Edits to a nanobody directed at a bacterial DUF5615 domain-containing protein

Target, a DUF5615 domain-containing protein: MKIIIDECLPKRITQFFPDDEVWTVPQIGLSGSTDKILLEELDIRNVEVFITIDGNIEYQQQFKNRVFGTIVIRAVSNHFSDLSHSKNALVEAVKNVSSGNVIRVSL

Starting nanobody, numbered sequentially along the chain: QVQLQESGGGLVQAGGSLRLSCAASGNISSIDLMGWYRQAPGKEREFVASITDTGGTFYADSVKGRFTISRDNAKNTVYLQMNSLKPEDTAVYYCAVWFIDDETDMDTPPYWGQGTQVTVSS

Computed backbone of the complex, before any changes:
Amino acid sequence: MKIIIDECLPKRITQFFPDDEVWTVPQIGLSGSTDKILLEELDIRNVEVFITIDGNIEYQQQFKNRVFGTIVIRAVSNHFSDLSHSKNALVEAVKNVSSGNVIRVSL
Amino acid sequence: QVQLQESGGGLVQAGGSLRLSCAASGNISSIDLMGWYRQAPGKEREFVASITDTGGTFYADSVKGRFTISRDNAKNTVYLQMNSLKPEDTAVYYCAVWFIDDETDMDTPPYWGQGTQVTVSS
């Protein structure tokens, strides 16, 4: 599965998906892109899942027509230690999300 | 307090080779991603290649197979070996370095080098 992790999330989240093709936004050369350009590029590159963090409410309206599914993490902090407790929930959300849809994972 | 020193640019004939380097210094305890971007006259800056702290690489399609990114973690230096150069590769090449914030495990915004000119004559 081709999974892209937003630049606002801990890099070690990539370790949750050892059997997938996982990259971060900076790694694929899209660091600092506007939200619109980023989402358009994810469509063009046939990304299957995009993982981001809550704080981009406008994103939910933009996701409905995308070729990828989106996971929105809601957490008290961006710290990896806080996010690691929710690994199973995040992995399950990635398996279940479909194109154009959003699954929210609360931590 | 991060300083990026680029070198290795110049003029080369088509089909030739150049090797760029970029050394990071200052408060650099947690370098994560290093990479190269380029900007041709009248165009937007575009991604060329990146390399992770564990050696994973990613290339723009336009340079795949001709350019090789590498890094020396002991010297905090990233390299770009550019082979089979074409006039279309003419640009100012910028290194980019991302650090890890120790508290969040997130990449910082990238630090940019000053740029080095690469000119490929036909």
């Amino acid at each position: 599965m081709k999974i892209i992790i937003d630049e606002c999330l801990p890099k070690r989240i990539t370790q949750f998906f050892p059997d997938d093709e996982v990259w971060t936004v900076p790694q694929i050369g899209l660091s600092g892109s506007t939200d619109k350009i980023l989402l358009e590029e994810l469509d063009i590159r046939n990304v299957e899942v995009f993982i981001t963090i809550d704080g981009n409410i406008e994103y939910q309206q933009q996701f409905k027509n995308r070729v990828f599914g989106t996971i929105v993490i809601r957490a008290v902090s961006n710290h990896f230690s806080d996010l690691s407790h929710s690994k199973n929930a995040l992995v399950e959300a990635v398996k279940n999300v479909s194109s154009g849809n959003v699954i929210r994972v609360s931590l | 307090q991060v300083q990026l020193q680029e070198s290795g640019g110049g003029l080369v004939q088509a089909g030739g080779s150049l090797r760029l380097s970029c050394a990071a210094s200052g408060n650099i305890s947690s370098i994560d991603l290093m990479g190269w971007y380029r900007q041709a006259p009248g165009k937007e800056r575009e991604f060329v290649a990146s390399i992770t702290d564990t050696g994973g690489t990613f290339y723009a399609d336009s340079v795949k197979g001709r350019f090789t990114i590498s890094r020396d973690n002991a010297k905090n230096t990233v390299y770009l070996q550019m082979n089979s150069l074409k006039p279309e590769d003419t640009a100012v090449y910028y290194c980019a370095v991302w650090f890890i914030d120790d508290e969040t495990d997130m990449d910082t915004p990238p630090y940019w080098g000053q740029g080095t000119q690469v000119t490929v004559s036909s």

All structures and outcomes below are computed predictions, untested by experiment.

Trial 1. With the edits D32→E in CDR1 and D105→N in CDR3, predicted affinity is sharply down relative to the parent, the best design so far, here the starting nanobody. In the parent, binder D32 lies against target K11 and forms a salt bridge with it. Binder D105 touches target P10 and R12, hydrogen-bonds to the backbones of K11 and R12, and forms a salt bridge with R12. The edits lengthen one acidic side chain and neutralize the other, and the variant has no reliable binding mode. Either edit could be responsible, and neither is kept.

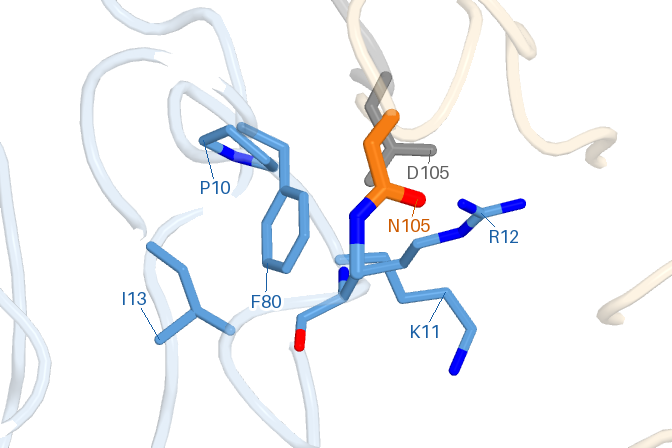
The D105→N edit beside target P10, K11 and R12, with the old side chain in gray, the new one in orange and target residues in blue. Here and below, any dashes link polar atoms that lie close in one sampled model; the text goes by what most predictions agree on, which may be fewer bonds.

Trial 2. If the binder acquires D53→A in CDR2, the complex is expected to be far less stable. Binder D53 supplies another salt bridge to target K11, which the methyl group of alanine cannot form. The variant cannot be placed on the target with confidence, suggesting that the carboxylate helps secure this parent. The edit is dropped.

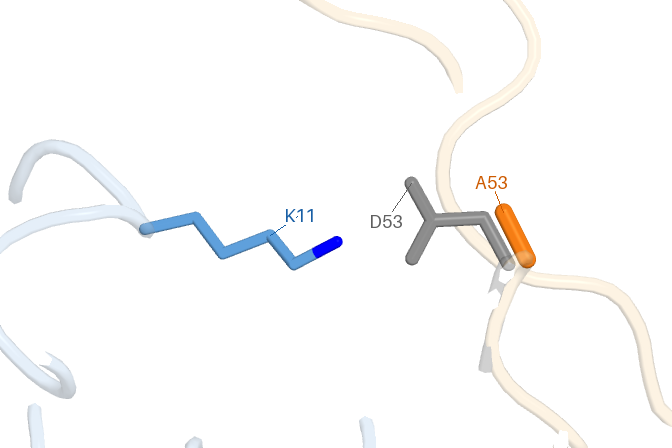
The D53→A edit near target K11, with the variant superimposed on the parent's pose.

Trial 3. In terms of predicted binding, the D53→T variant is severely impaired. Threonine offers a hydroxyl in place of the charge that pairs with target K11, and again no dependable pose emerges. Taken with the alanine result, this implies that a small polar group is no substitute for the acid. The parent retains D53.

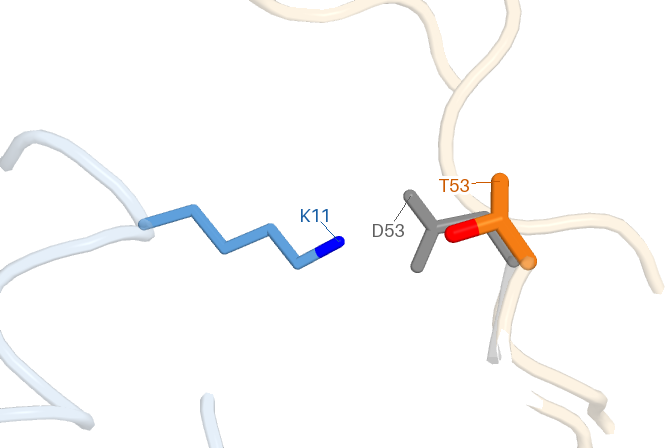
The D53→T edit and target K11, with the variant laid onto the parent's pose.

Trial 4. For F58→L in CDR2, computed affinity is far down. Binder F58 rests against target I28 in the parent, whereas the variant's placement is uncertain. Leucine is also hydrophobic but lacks the reach and flat face of the ring, so shape probably matters at this site. The edit is discarded.

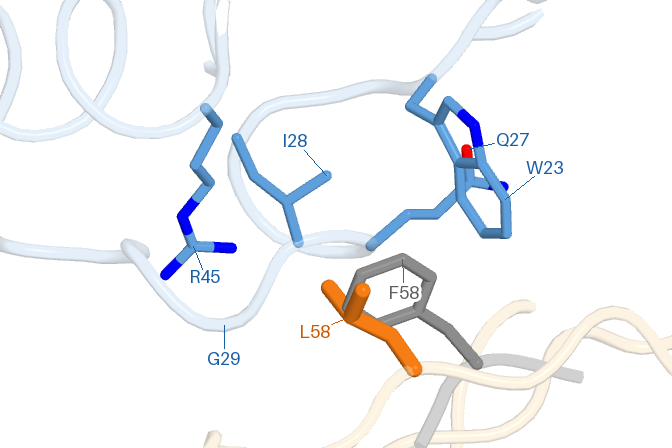
The F58→L edit among target W23, Q27, I28, G29 and R45.

Trial 5. Assuming the binder takes on D32→R, the modelled complex is much less stable. The edit replaces an acidic partner of target K11 with a long, positively charged side chain, and no credible bound arrangement results. Repulsion from the lysine is a plausible cause. Binder D32 stays.

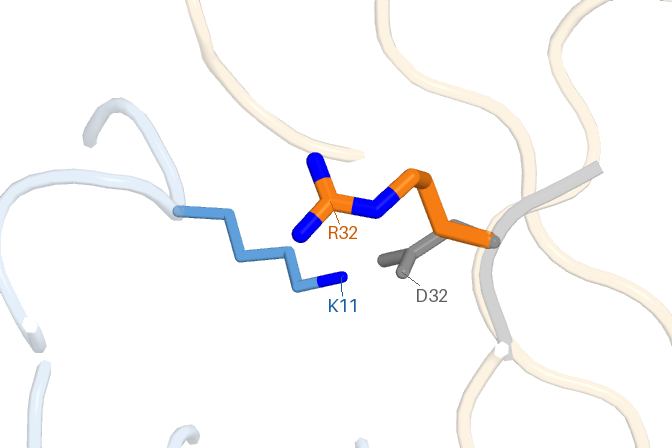
The D32→R edit next to target K11, with the variant overlaid on the parent's pose.

Trial 6. Binding of the F58→Y variant is predicted to improve. Binder Y58 preserves the contact that phenylalanine makes with target I28, and it also lies against target W23 and hydrogen-bonds to target R45. In the binder framework, F47 gains a contact with target I28. Tyrosine appears to suit this mixed surface because its ring covers the nonpolar residues while its hydroxyl can engage the arginine. This variant becomes the parent.

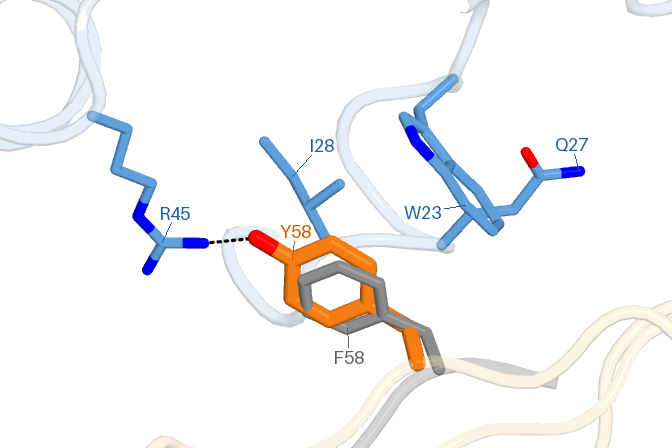
The F58→Y edit with target W23, Q27, I28 and R45.

Trial 7. With M106→I in CDR3, predicted affinity is up. In the current parent, binder M106 touches only target C8 and L9. Isoleucine holds both and also reaches target P10 and N78, recovering contacts that methionine makes in the starting design. Its branched side chain is less flexible and may seat more steadily against these target loops. The edit is carried forward alongside Y58.

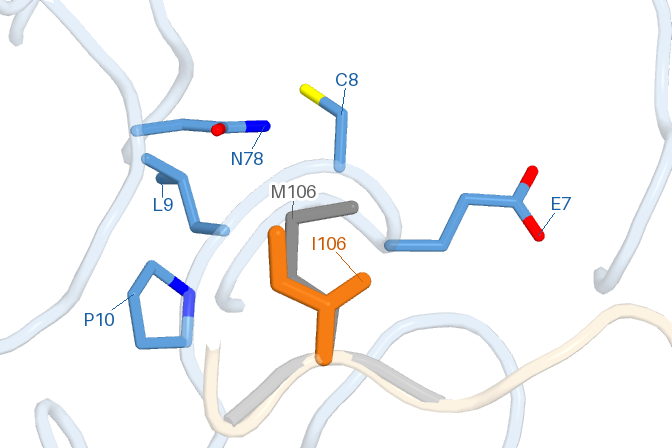
The M106→I edit beside target C8, L9, P10 and N78.

Trial 8. If the binder acquires both D32→G and Y58→H, the complex is expected to be far less stable. Binder G32 makes no persistent contact with the target, giving up the packing and salt bridge of aspartate with target K11. Binder H58 touches target Q27 and I28 but lacks the tyrosine's contact with W23 and its hydrogen bond to R45. Two sites lose interactions at once, so the cost cannot be divided between them. The parent is unchanged.

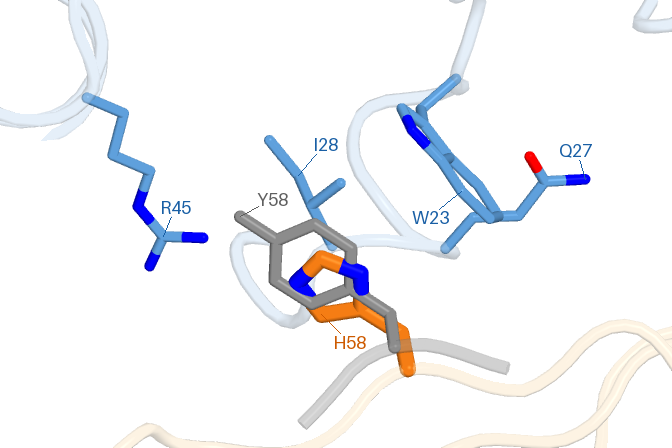
The Y58→H edit among target W23, Q27, I28 and R45.

Trial 9. As to predicted binding, the S50→H variant is strongly impaired. Binder S50, in CDR2, hydrogen-bonds to the backbone of target Q27, while the histidine variant finds no well-defined position on the target. Serine must sit close to a backbone to bond with it, and an imidazole ring is probably too bulky for that gap. The edit is not retained.

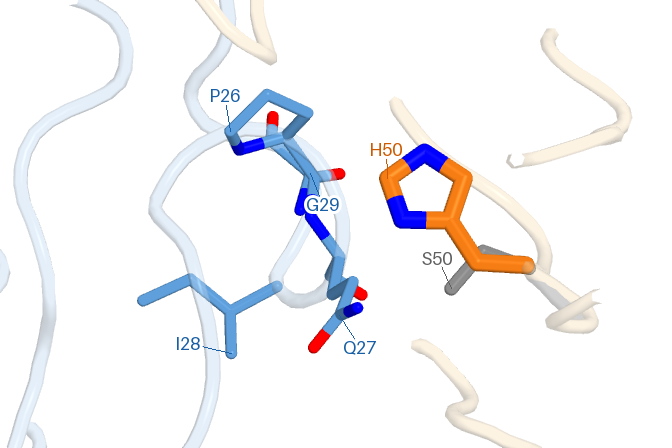
The S50→H edit near target P26, Q27, I28 and G29, with the variant superimposed on the parent's pose.

Trial 10. For W98→F in CDR3, modelled affinity is steeply down. In the parent, binder W98 lies against target P26 and S31. Aromatic rings often stack well on proline, but phenylalanine has less surface than tryptophan and no hydrogen-bond donor in its side chain. The smaller ring may fail to span the site, although the variant's pose is too uncertain to show this. W98 remains in the parent.

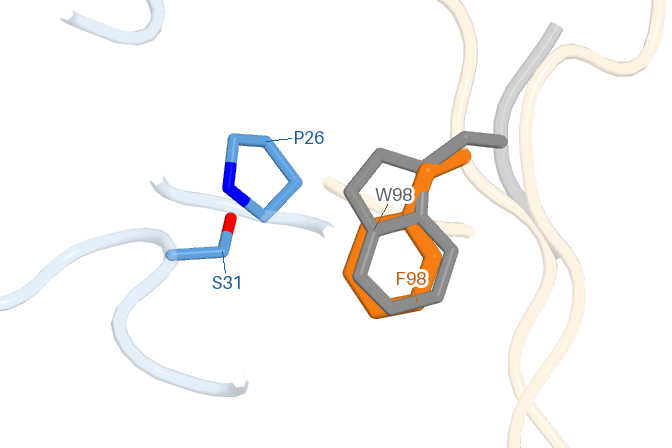
The W98→F edit beside target P26 and S31, with the variant laid onto the parent's pose.

Trial 11. Should the binder acquire D32→P, the complex is predicted to be much less stable. Aspartate both touches target K11 and pairs with its charge, whereas the proline variant yields no trustworthy complex. Besides removing the charge, proline restricts the backbone and eliminates its amide hydrogen, so it may distort CDR1. The edit is set aside.

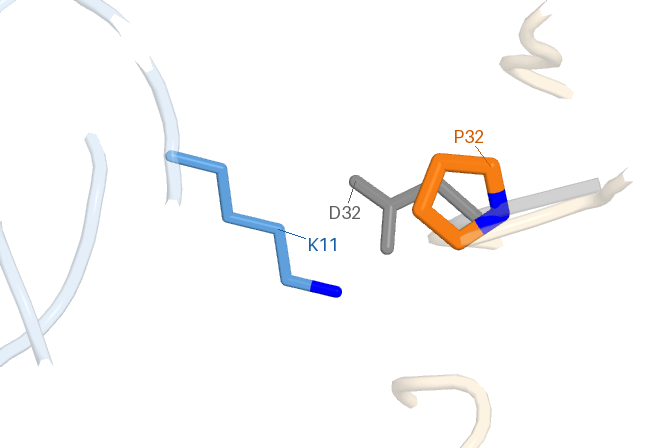
The D32→P edit and target K11, with the variant overlaid on the parent's pose.

Trial 12. In computed binding, the variant carrying G56→S in CDR2 and D107→Y in CDR3 is improved. Binder G56 has no lasting target contact, and serine adds one with target W23. Binder D107 only grazes target P26, whereas tyrosine lies against target K11, T24 and P26 and hydrogen-bonds to Q27. A large ring with a polar tip seems well matched to this underused surface, but neither edit is tested alone, so the gain belongs to the pair. Both enter the parent.

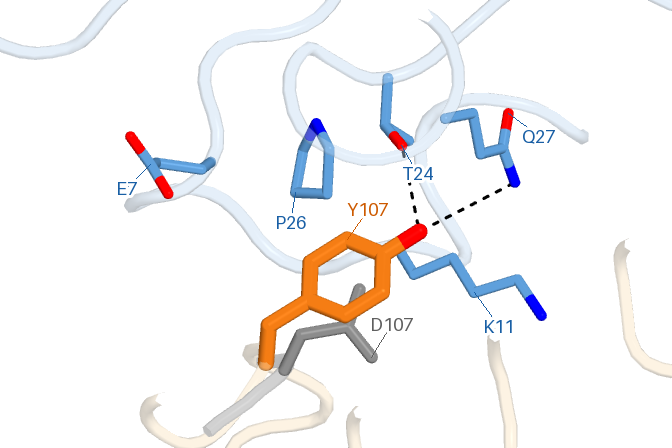
The D107→Y edit with target K11, T24, P26 and Q27.

Trial 13. With L33→R in CDR1, predicted affinity is sharply down. Binder L33 nestles against target P26 and Q27 in a helical segment, and the arginine variant has no reliable binding mode. A long, charged side chain would likely crowd this site and be costly to remove from water. The parent keeps its leucine.

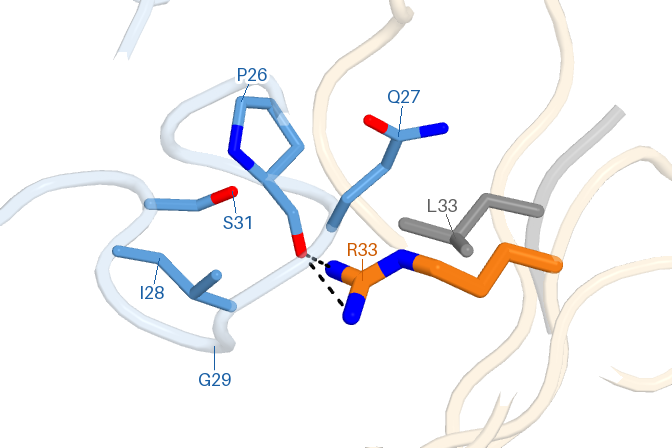
The L33→R edit near target P26, Q27, I28, G29 and S31.

Trial 14. Assuming the binder acquires D32→Y, the modelled complex is about as stable as before. Tyrosine still lies against target K11 but cannot form the aspartate's salt bridge. Binder D53 also loses its bridge to K11, while binder D105 gains one. Elsewhere, binder Y58 picks up target Q27, and binder S56 and W98 lose touch with target W23 and P26, respectively. The gains apparently offset the losses, and in this parent a charge at position 32 seems dispensable. With no clear advantage, the edit is not adopted.

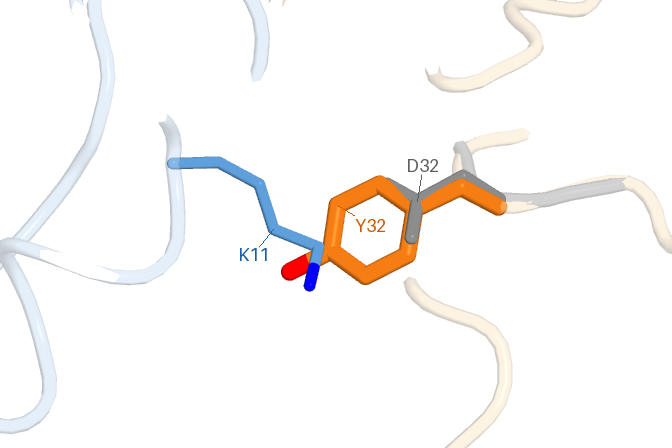
The D32→Y edit beside target K11.

Trial 15. Predicted binding of the P109→I variant is essentially unchanged. Neither proline nor isoleucine at this CDR3 position makes a consistent contact with the target, which probably explains the tolerance. The parent stays as it is.

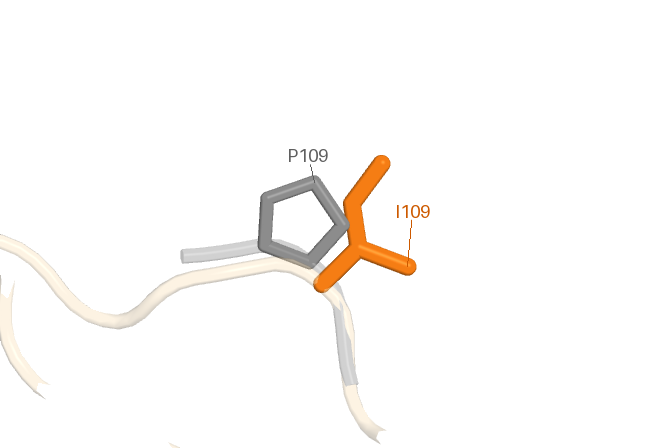
The P109→I edit, with no target residue near enough to be drawn.

Trial 16. For T52→H in CDR2 together with I106→L in CDR3, computed affinity is down. Binder T52 rests on target Q27, whereas histidine instead touches and hydrogen-bonds to target K11. Binder L106 keeps target C8, L9 and P10 but misses N78. Also lost are the salt bridge from binder D53 to target K11, the contact of binder S56 with target W23, and the hydrogen bond from binder Y107 to target Q27. Histidine may disturb the arrangement around the lysine, and leucine may fit the loops less well, but the two effects are not separated. Neither edit is kept.

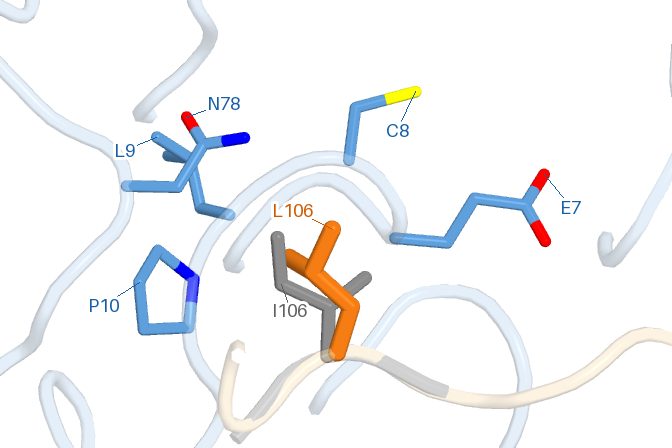
The I106→L edit among target C8, L9, P10 and N78.

The best design overall is the variant from trial 12, which carries G56→S, F58→Y, M106→I and D107→Y. It is predicted to bind far better than the starting nanobody, and its interface is modelled with confidence.

Final nanobody: QVQLQESGGGLVQAGGSLRLSCAASGNISSIDLMGWYRQAPGKEREFVASITDTGSTYYADSVKGRFTISRDNAKNTVYLQMNSLKPEDTAVYYCAVWFIDDETDIYTPPYWGQGTQVTVSS

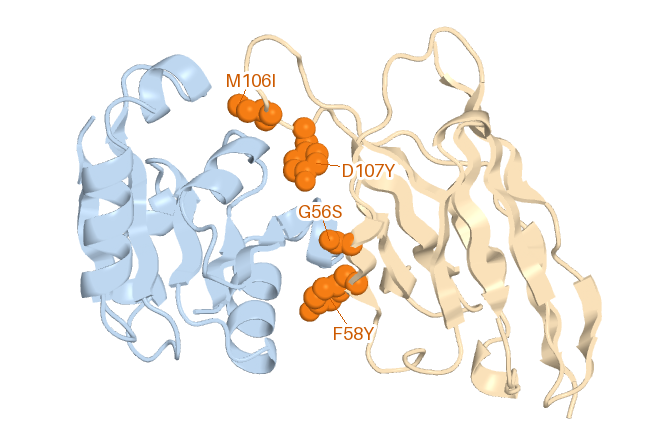
The whole final complex, with the target in pale blue, the binder in pale orange and the side chains that differ from the start as orange spheres.

Against this target, the predictions favor acidic side chains facing the basic pair K11 and R12. Binder D53 and D32 pair with the lysine, while binder D105 pairs with the arginine and bonds to the adjacent backbone. Position 32 also accepts tyrosine, which preserves contact with the lysine. For the target loop residues C8, L9, P10 and N78, they favor a branched hydrophobic side chain, isoleucine, at binder position 106.

Along the target stretch from W23 to G29, the predictions favor broad aromatic and nonpolar packing edged with hydrogen bonds. Binder L33 and W98 cover target P26, binder F47 covers target I28 and G29, and binder Y58 links target W23, I28 and R45. Small binder residues S50 and T52 meet target Q27, and binder S56 and Y107, favored as a pair, extend the contact surface. The changes to avoid, according to the predictions, are arginine at binder position 32 or 33, proline at 32, small neutral replacements for D53, a bulky ring at 50, and smaller side chains in place of the aromatics at 58 and 98.